Designing a minibinder for an RNA-binding protein from Robiginitomaculum sp.

The target is an RNA-binding protein from Robiginitomaculum sp., or possibly one domain of it, with the sequence: MSEAEGSLRLDLWLYRTRFFKTRTLATAFAAKGKVRISRFGAVRRAKNGAAHVQADDVLTFAQKQRITMIKVLAMPERRGPATEAGQCYEPVEEKHV

The starting minibinder has the sequence: ELKISDKKAKKLVRKADKKGLPPLESKGLKDNEVGIFIFAFYDPEKKDWDVLAVIKATVKETKSKVRLFQEHLGKSPGSRILALYLTAEELRQ

The predicted pose of the binder on its target:
Amino acid sequence: MSEAEGSLRLDLWLYRTRFFKTRTLATAFAAKGKVRISRFGAVRRAKNGAAHVQADDVLTFAQKQRITMIKVLAMPERRGPATEAGQCYEPVEEKHV
Amino acid sequence: ELKISDKKAKKLVRKADKKGLPPLESKGLKDNEVGIFIFAFYDPEKKDWDVLAVIKATVKETKSKVRLFQEHLGKSPGSRILALYLTAEELRQ
């Protein structure tokens, strides 16, 4: 069935969501093996950009001395404008009551 | 610009880990004070530390990120998080 649909390569996701200006940069970054994916409470290291992401994954990585921790919301079909890209993820924040 | 090699950062993290320091070691900085912090994740598969980042942040911001990392990264069996304040001396090497 179509329930498995909705995943995307990590490097394409990072490029399409505008974390990197070019696909080549996203692929090179992902190849460093420093992106962590948290899924269903388990954390795995993405070996390179071929690893797949899906909705509700939490991605952790560092850019320019900043740590990004974001929850994946959608798999964009293209690299669109920043507003479209920003709809594909949300920052991970502490849960409060 | 403040830079530290990955090798030196791992050495400092391993030393802090051997001392049993808490997940955030800020060495007395107040919440609103800015420091340079090593964020590291102990990877149980590699049986070693990965340096995730070296960041410039307030202690308050760093506490928040440690908490988030523990919620999302530190739940795996054998994993742990350490954020370590870098002193000016440690940066001078």

All the structures and binding effects described here are computer predictions, not laboratory measurements.

What does I55A do in the binder's second strand? Predicted binding stays about the same. Alanine removes most of a branched hydrophobic side chain, but the model cannot reliably place the binder on the target with either residue. The starting design remains the running best.

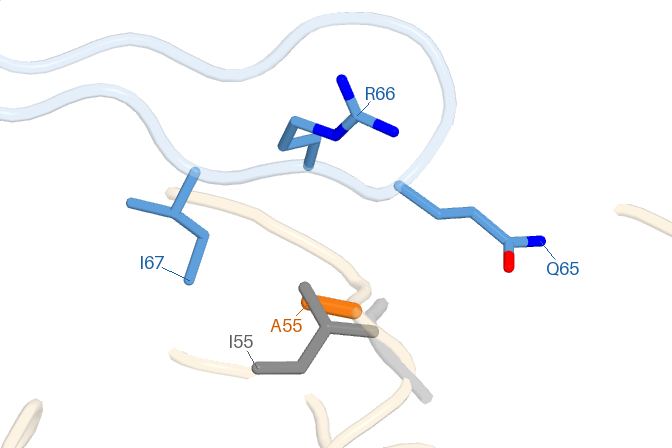
I55A near target Q65, R66 and I67, with the old side chain in gray, the new one in orange and target residues in blue. The close-ups each come from a single predicted structure, whose polar contacts are dashed; the discussion ignores those that don't recur across predictions.

How does a mutant with L2A, D6E and R67K fare? Predicted affinity hardly changes. The substitutions trim a leucine near the binder's N-terminus and exchange a residue in each of its first two helices for one of the same charge. The binding position is still uncertain, and none is kept.

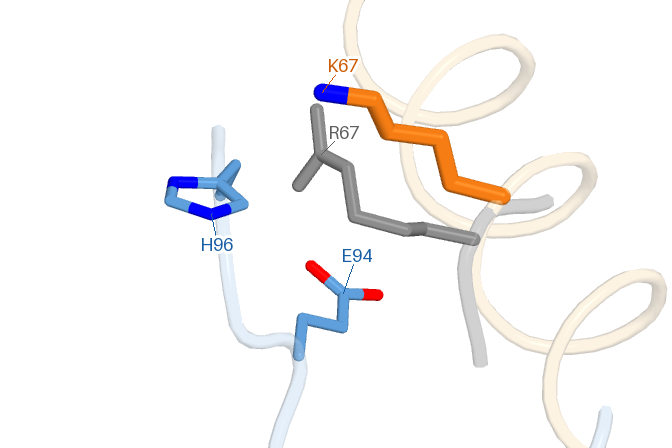
R67K with target E94 and H96.

What about E1Q together with K56Y? The pair is predicted to be harmless, though no help. It removes a negative charge at the binder's N-terminus and replaces a positive one in the second strand with an aromatic ring, but no dependable interface emerges.

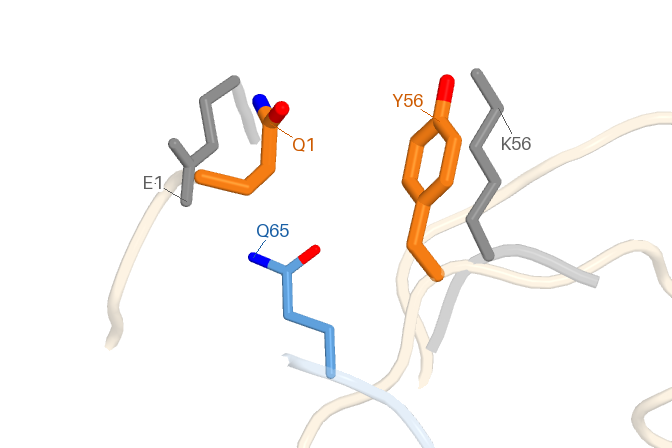
E1Q and K56Y with target Q65.

What happens with D6E alone? Computed binding holds level. This acidic side chain in the binder's first helix grows by one carbon, and the complex remains too uncertain to say what it touches.

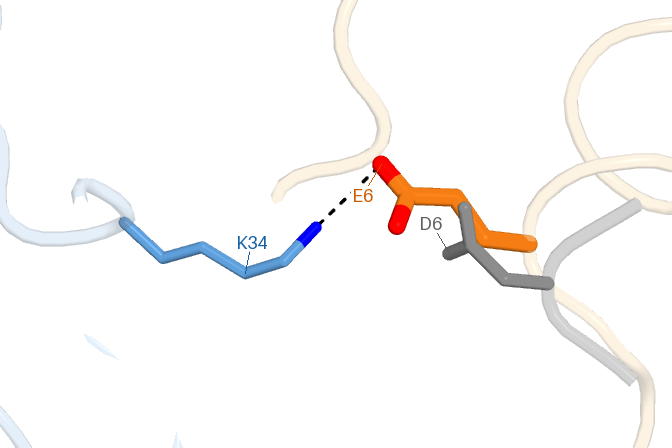
D6E with target K34.

How does E1H compare with the running best? It is expected to bind about equally. Histidine, like glutamine, removes the acidic side chain from the binder's first position without settling where the binder sits, so the starting sequence stands.

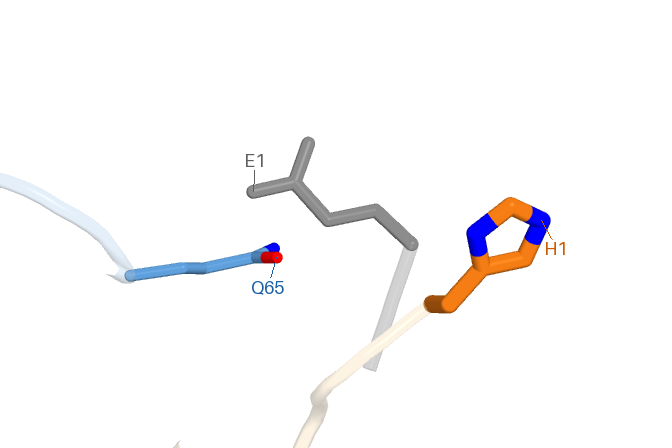
E1H with target Q65.

What comes of combining F39L, F41Y and H72R? Predicted binding is weaker. Two aromatic residues in the binder's first strand change, and its second helix gains a long, positive side chain. Neither design has a trustworthy arrangement on the target, so contacts cannot explain the decline or identify which substitution causes it.

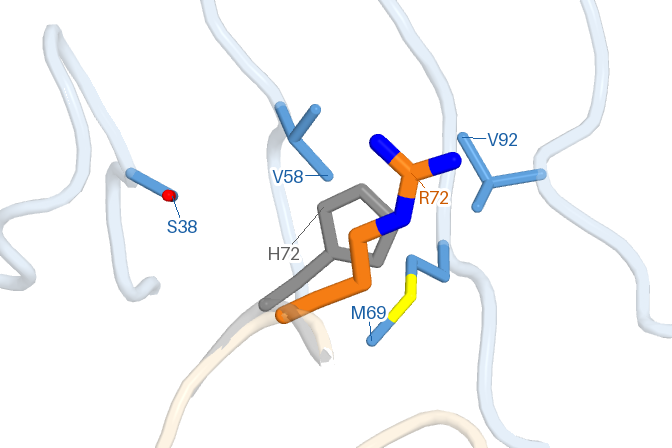
H72R with target S38, V58, M69 and V92.

What is the effect of L73F in the binder's second helix? Predicted affinity increases, and the binder now takes up a well-defined position. The new ring lies against target R36, I37, S38, V43, V58, T60 and M69, a patch of strand residues offering plenty of nonpolar surface. A broad, flat phenylalanine probably covers this patch better than leucine can, giving the binder an anchor. This mutant becomes the running best.

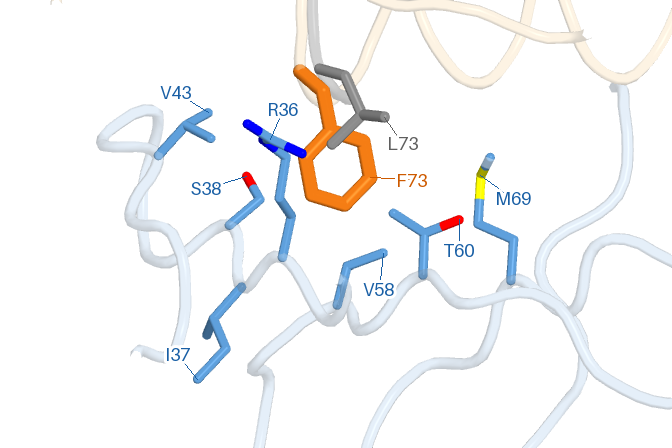
L73F with target R36, I37, S38, V43, V58, T60 and M69.

Does L52I, in the binder's second strand, make a difference? Computed binding is essentially unchanged. Leucine only grazes target K34, R36 and A62, and isoleucine grazes just A62, so the position seems peripheral here. The salt bridge from binder D43 to target R36 also disappears at no evident cost. The substitution is not kept.

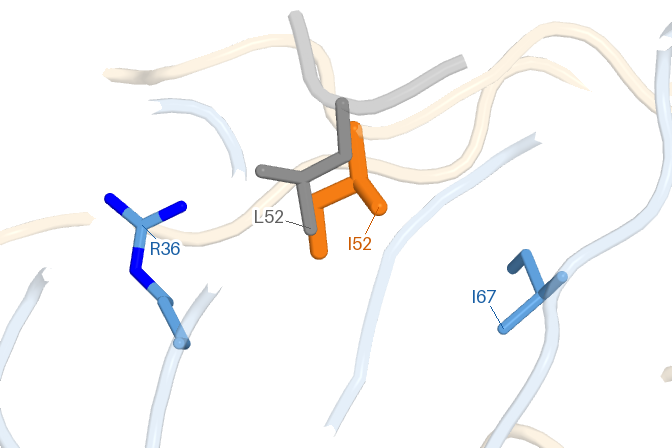
L52I with target R36 and I67.

How do D50S, I55Q and R67W fare together? This mutant is expected to be a weaker binder, and its placement becomes unreliable. In the running best, binder D50 forms a salt bridge with target R36, binder I55 rests against target Q65, R66 and I67, and binder R67 pairs with target E94. Removing both charges and making a hydrophobic contact polar could each contribute, but their effects cannot be separated.

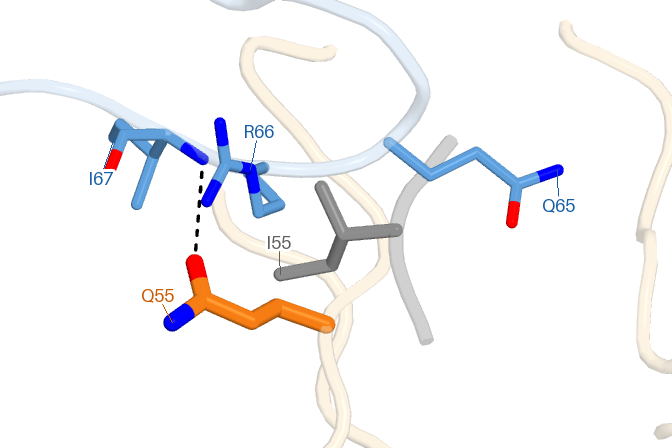
I55Q with target Q65, R66 and I67.

What does F41Y do by itself? It is predicted to be harmless. Phenylalanine in the binder's first strand lies against target R36, whereas tyrosine meets target V43, and the bridge from binder D43 to target R36 is lost. The added hydroxyl appears to be accommodated without benefit, so F41 stays.

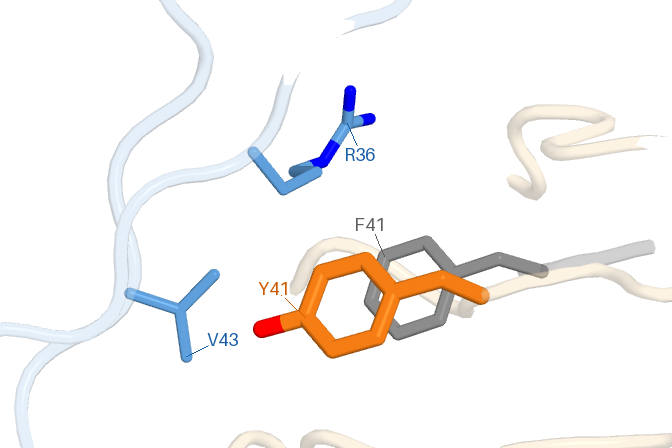
F41Y with target R36 and V43.

What follows from F39R, R67H and H72Y? Computed binding goes down sharply, and the model no longer finds a convincing complex. Beforehand, binder F39 touches target I67, and binder R67 bridges to target E94. Binder H72 sits against target V58 and V92 and makes a backbone hydrogen bond with target S38. All three sites change at once, so this mutant alone cannot show which matters most.

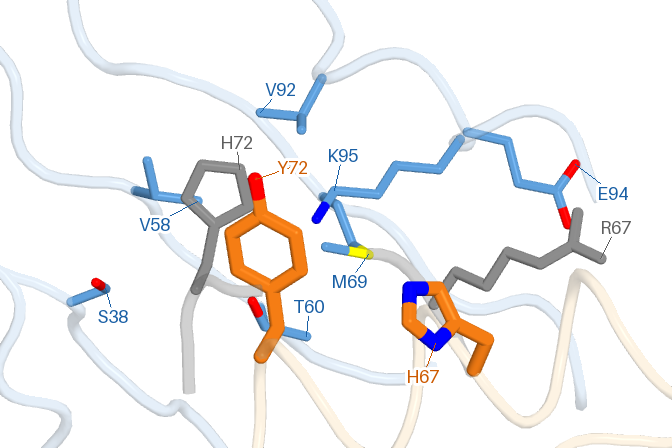
H72Y and R67H with target S38, V58, M69, V92 and E94.

And the combination of D43M, L68R and F69T? Predicted affinity decreases steeply, again leaving no reliable placement. Methionine cannot reproduce the salt bridge from binder D43 to target R36. In the second helix, binder L68 had covered target M69, V92, E93 and E94, while binder F69 met target T60 and M69. Putting charged and polar side chains around that methionine plausibly spoils a hydrophobic contact, although no single substitution can be blamed.

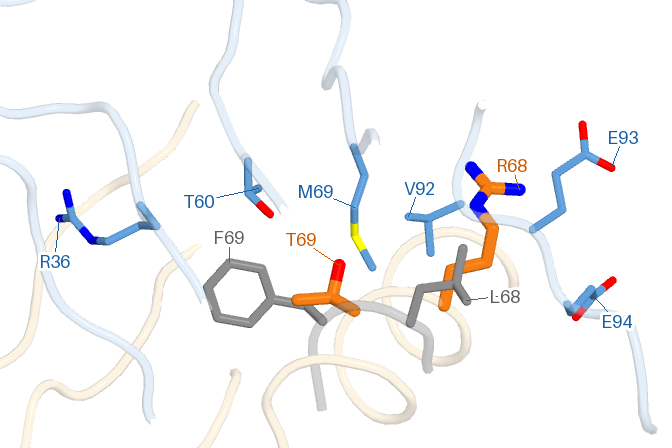
L68R and F69T with target T60, M69, V92, E93 and E94.

What happens when L2D accompanies I55V? Predicted binding is much as before. Binder position 2 gives up its contact with target Q65, and the shorter valine only brushes target Q65 and R66, where isoleucine had also reached I67. These contacts seem to tolerate some loosening, but the running best is unchanged.

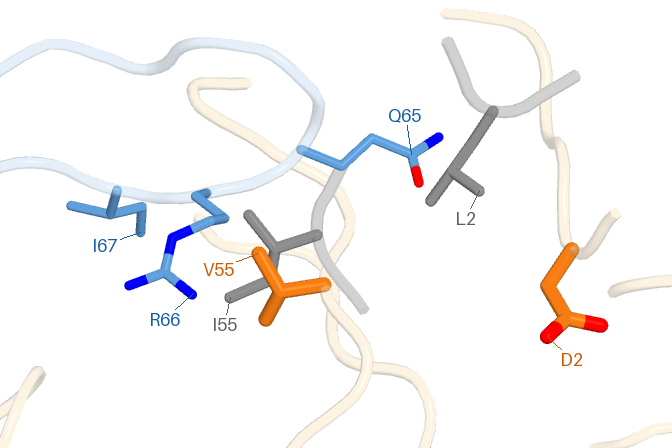
I55V and L2D with target Q65, R66 and I67.

How does the pair L2H and R67K perform? Computed binding stays level here too. Histidine at binder position 2 has no lasting contact with the target. Lysine keeps the positive charge at binder position 67 but makes only slight contact with target E94, which suggests that the arginine's salt bridge is not essential. Neither substitution is carried forward.

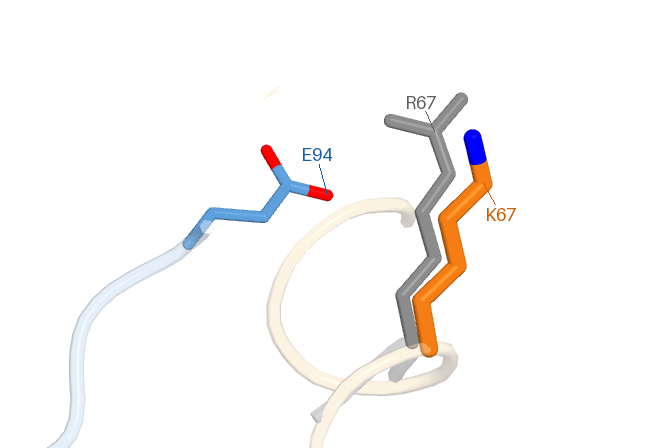
R67K with target E94.

What does F39R do on its own? It is predicted to be very harmful, and the binder loses its defined position. A ring that lay against target I67 becomes a charged side chain, a poor partner for isoleucine, and the change may also disturb the binder's own strand packing. This substitution alone could account for the drop seen with F39R, R67H and H72Y, leaving the effects of the other two unknown.

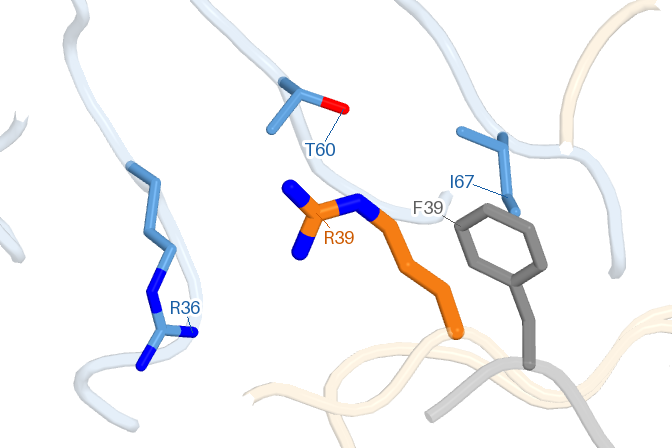
F39R laid onto the earlier design's pose, with target R36, T60 and I67.

What is the result of F69L in the binder's second helix? Predicted binding is much stronger. Leucine touches the same target residues as phenylalanine, T60 and M69, but new contacts appear elsewhere. Binder F41 reaches target T60, binder L52 reaches target F61, and binder D43 forms a salt bridge with target R45. A smaller side chain that is still hydrophobic probably lets the neighboring strands settle more closely onto the target. F69L joins L73F in the running best.

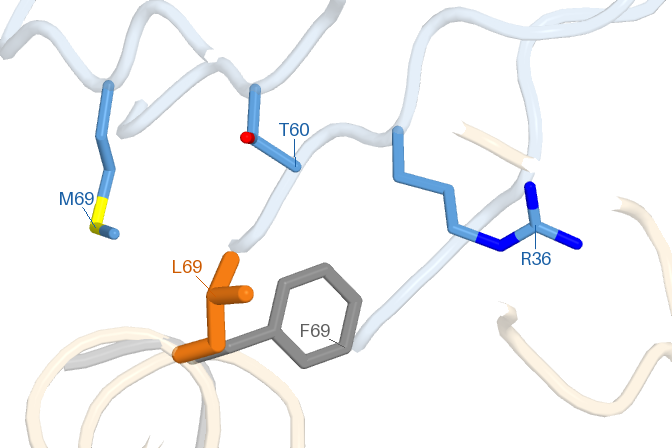
F69L with target R36, T60 and M69.

What do S26V and L52I do together? Computed binding goes up. Binder position 26, in a loop, has no persistent target contact with either residue. Position 52 moves from target F61, A62 and I67 to target K34. Binder D50 gains a salt bridge with target R45, and binder K65 gains a hydrogen bond to the backbone of target I67, while binder A53 and R67 lose some packing. L52I alone was neutral before F69L, so the gain could reflect its new surroundings, an indirect effect of S26V, or both. Both enter the running best.

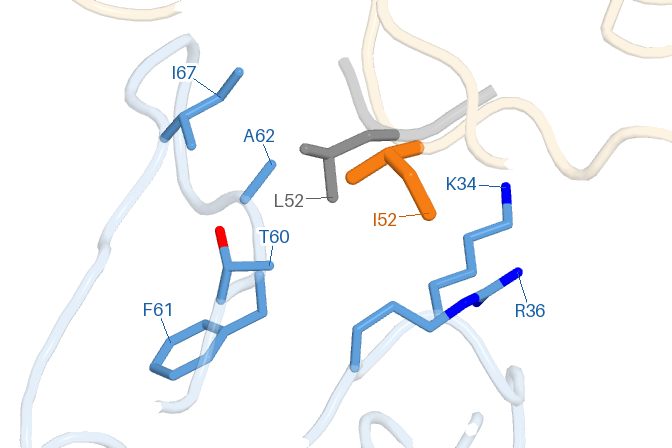
L52I with target K34, R36, T60, F61, A62 and I67.

How does a mutant with K46E, A57Q and K65I fare? It is expected to be a stronger binder. The lysine at binder loop position 46 sat close to target R45, so glutamate probably relieves a repulsion, even though it makes little contact. In the second helix, binder I65 gives up the lysine's hydrogen bond but offers target I67 a hydrophobic partner. Binder position 57 has no steady target contact before or after.

The surrounding charges also rearrange. Binder E45 pairs with target K47, and binder D50 switches from target R45 to K34, which loses its contacts with binder D6 and I52. The credit cannot be divided among the three substitutions, and all are carried forward.

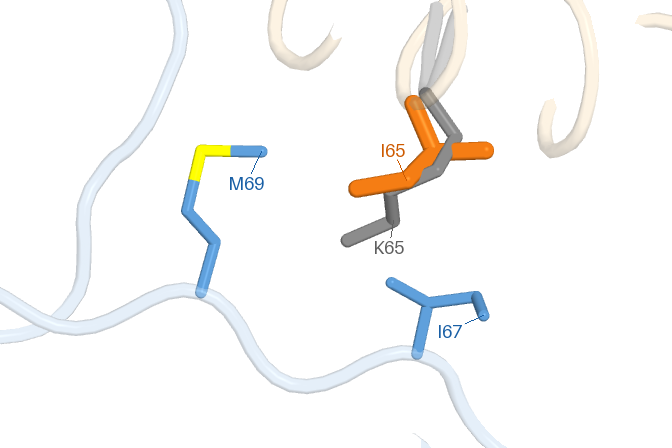
K65I with target I67 and M69.

What does F41W do in the binder's first strand? Predicted affinity decreases greatly. Tryptophan still meets target R36 but contacts V43 instead of T60. Binder E45 loses its bridge to target K47, and binder D50 loses packing against target K34 and R36, although binder I52 and A53 now reach target I67. Tyrosine was tolerated in an earlier background, so the bulkier double ring may be displacing the nearby acidic residues. F41 is retained.

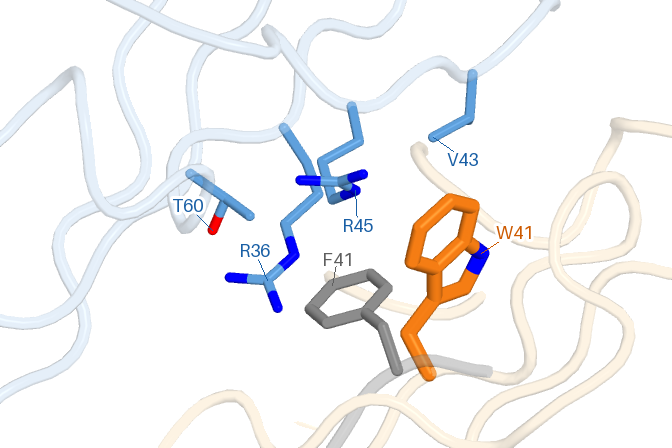
F41W with target R36, V43, R45 and T60.

The best design overall carries S26V, K46E, L52I, A57Q, K65I, F69L and L73F. It has a confidently modelled interface and far stronger predicted binding than the start, and its sequence is: ELKISDKKAKKLVRKADKKGLPPLEVKGLKDNEVGIFIFAFYDPEEKDWDVIAVIKQTVKETKSIVRLLQEHFGKSPGSRILALYLTAEELRQ

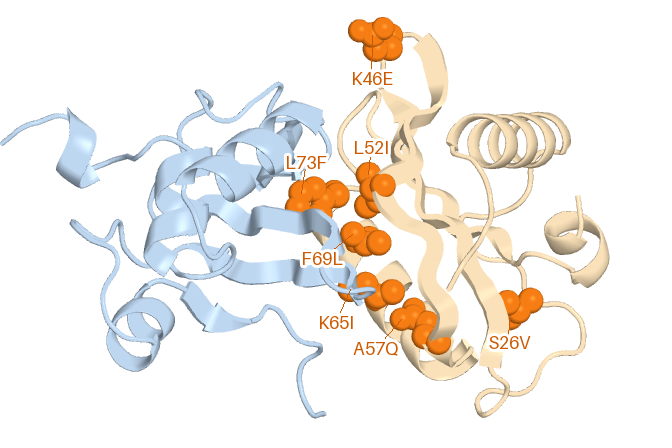
The whole final complex, with the target in pale blue, the binder in pale orange and side chains that differ from the start as orange spheres.

For this target, the predictions favor a closely fitted hydrophobic center supplied by the binder's second helix. Binder position 73 suits a phenylalanine spread across the strand surface around target I37, V43, V58 and M69, while position 69 suits the smaller leucine against target T60 and M69. Binder L68 and H72 extend this surface toward target V92. Nonpolar side chains at binder positions 39, 55 and 65 meet target I67, and binder F41 fits against target R36 and T60.

Around that center, the predictions favor acidic side chains facing the target's basic ones: binder D50 with target K34 and R36, binder D43 with target R45, and binder E45 with target K47. Binder V51 and V54 add backbone hydrogen bonds with target K34 and Q65. Binder S64 and R67 engage target E94, though lysine appears acceptable at position 67.

The clearest things to avoid in the modelled binder are arginine at position 39, tryptophan at 41 and the bulk of phenylalanine at 69. With less certainty, because the evidence comes from combined substitutions, the predictions also discourage a positive charge beside target R45 and charged or polar replacements at binder positions 68 and 69.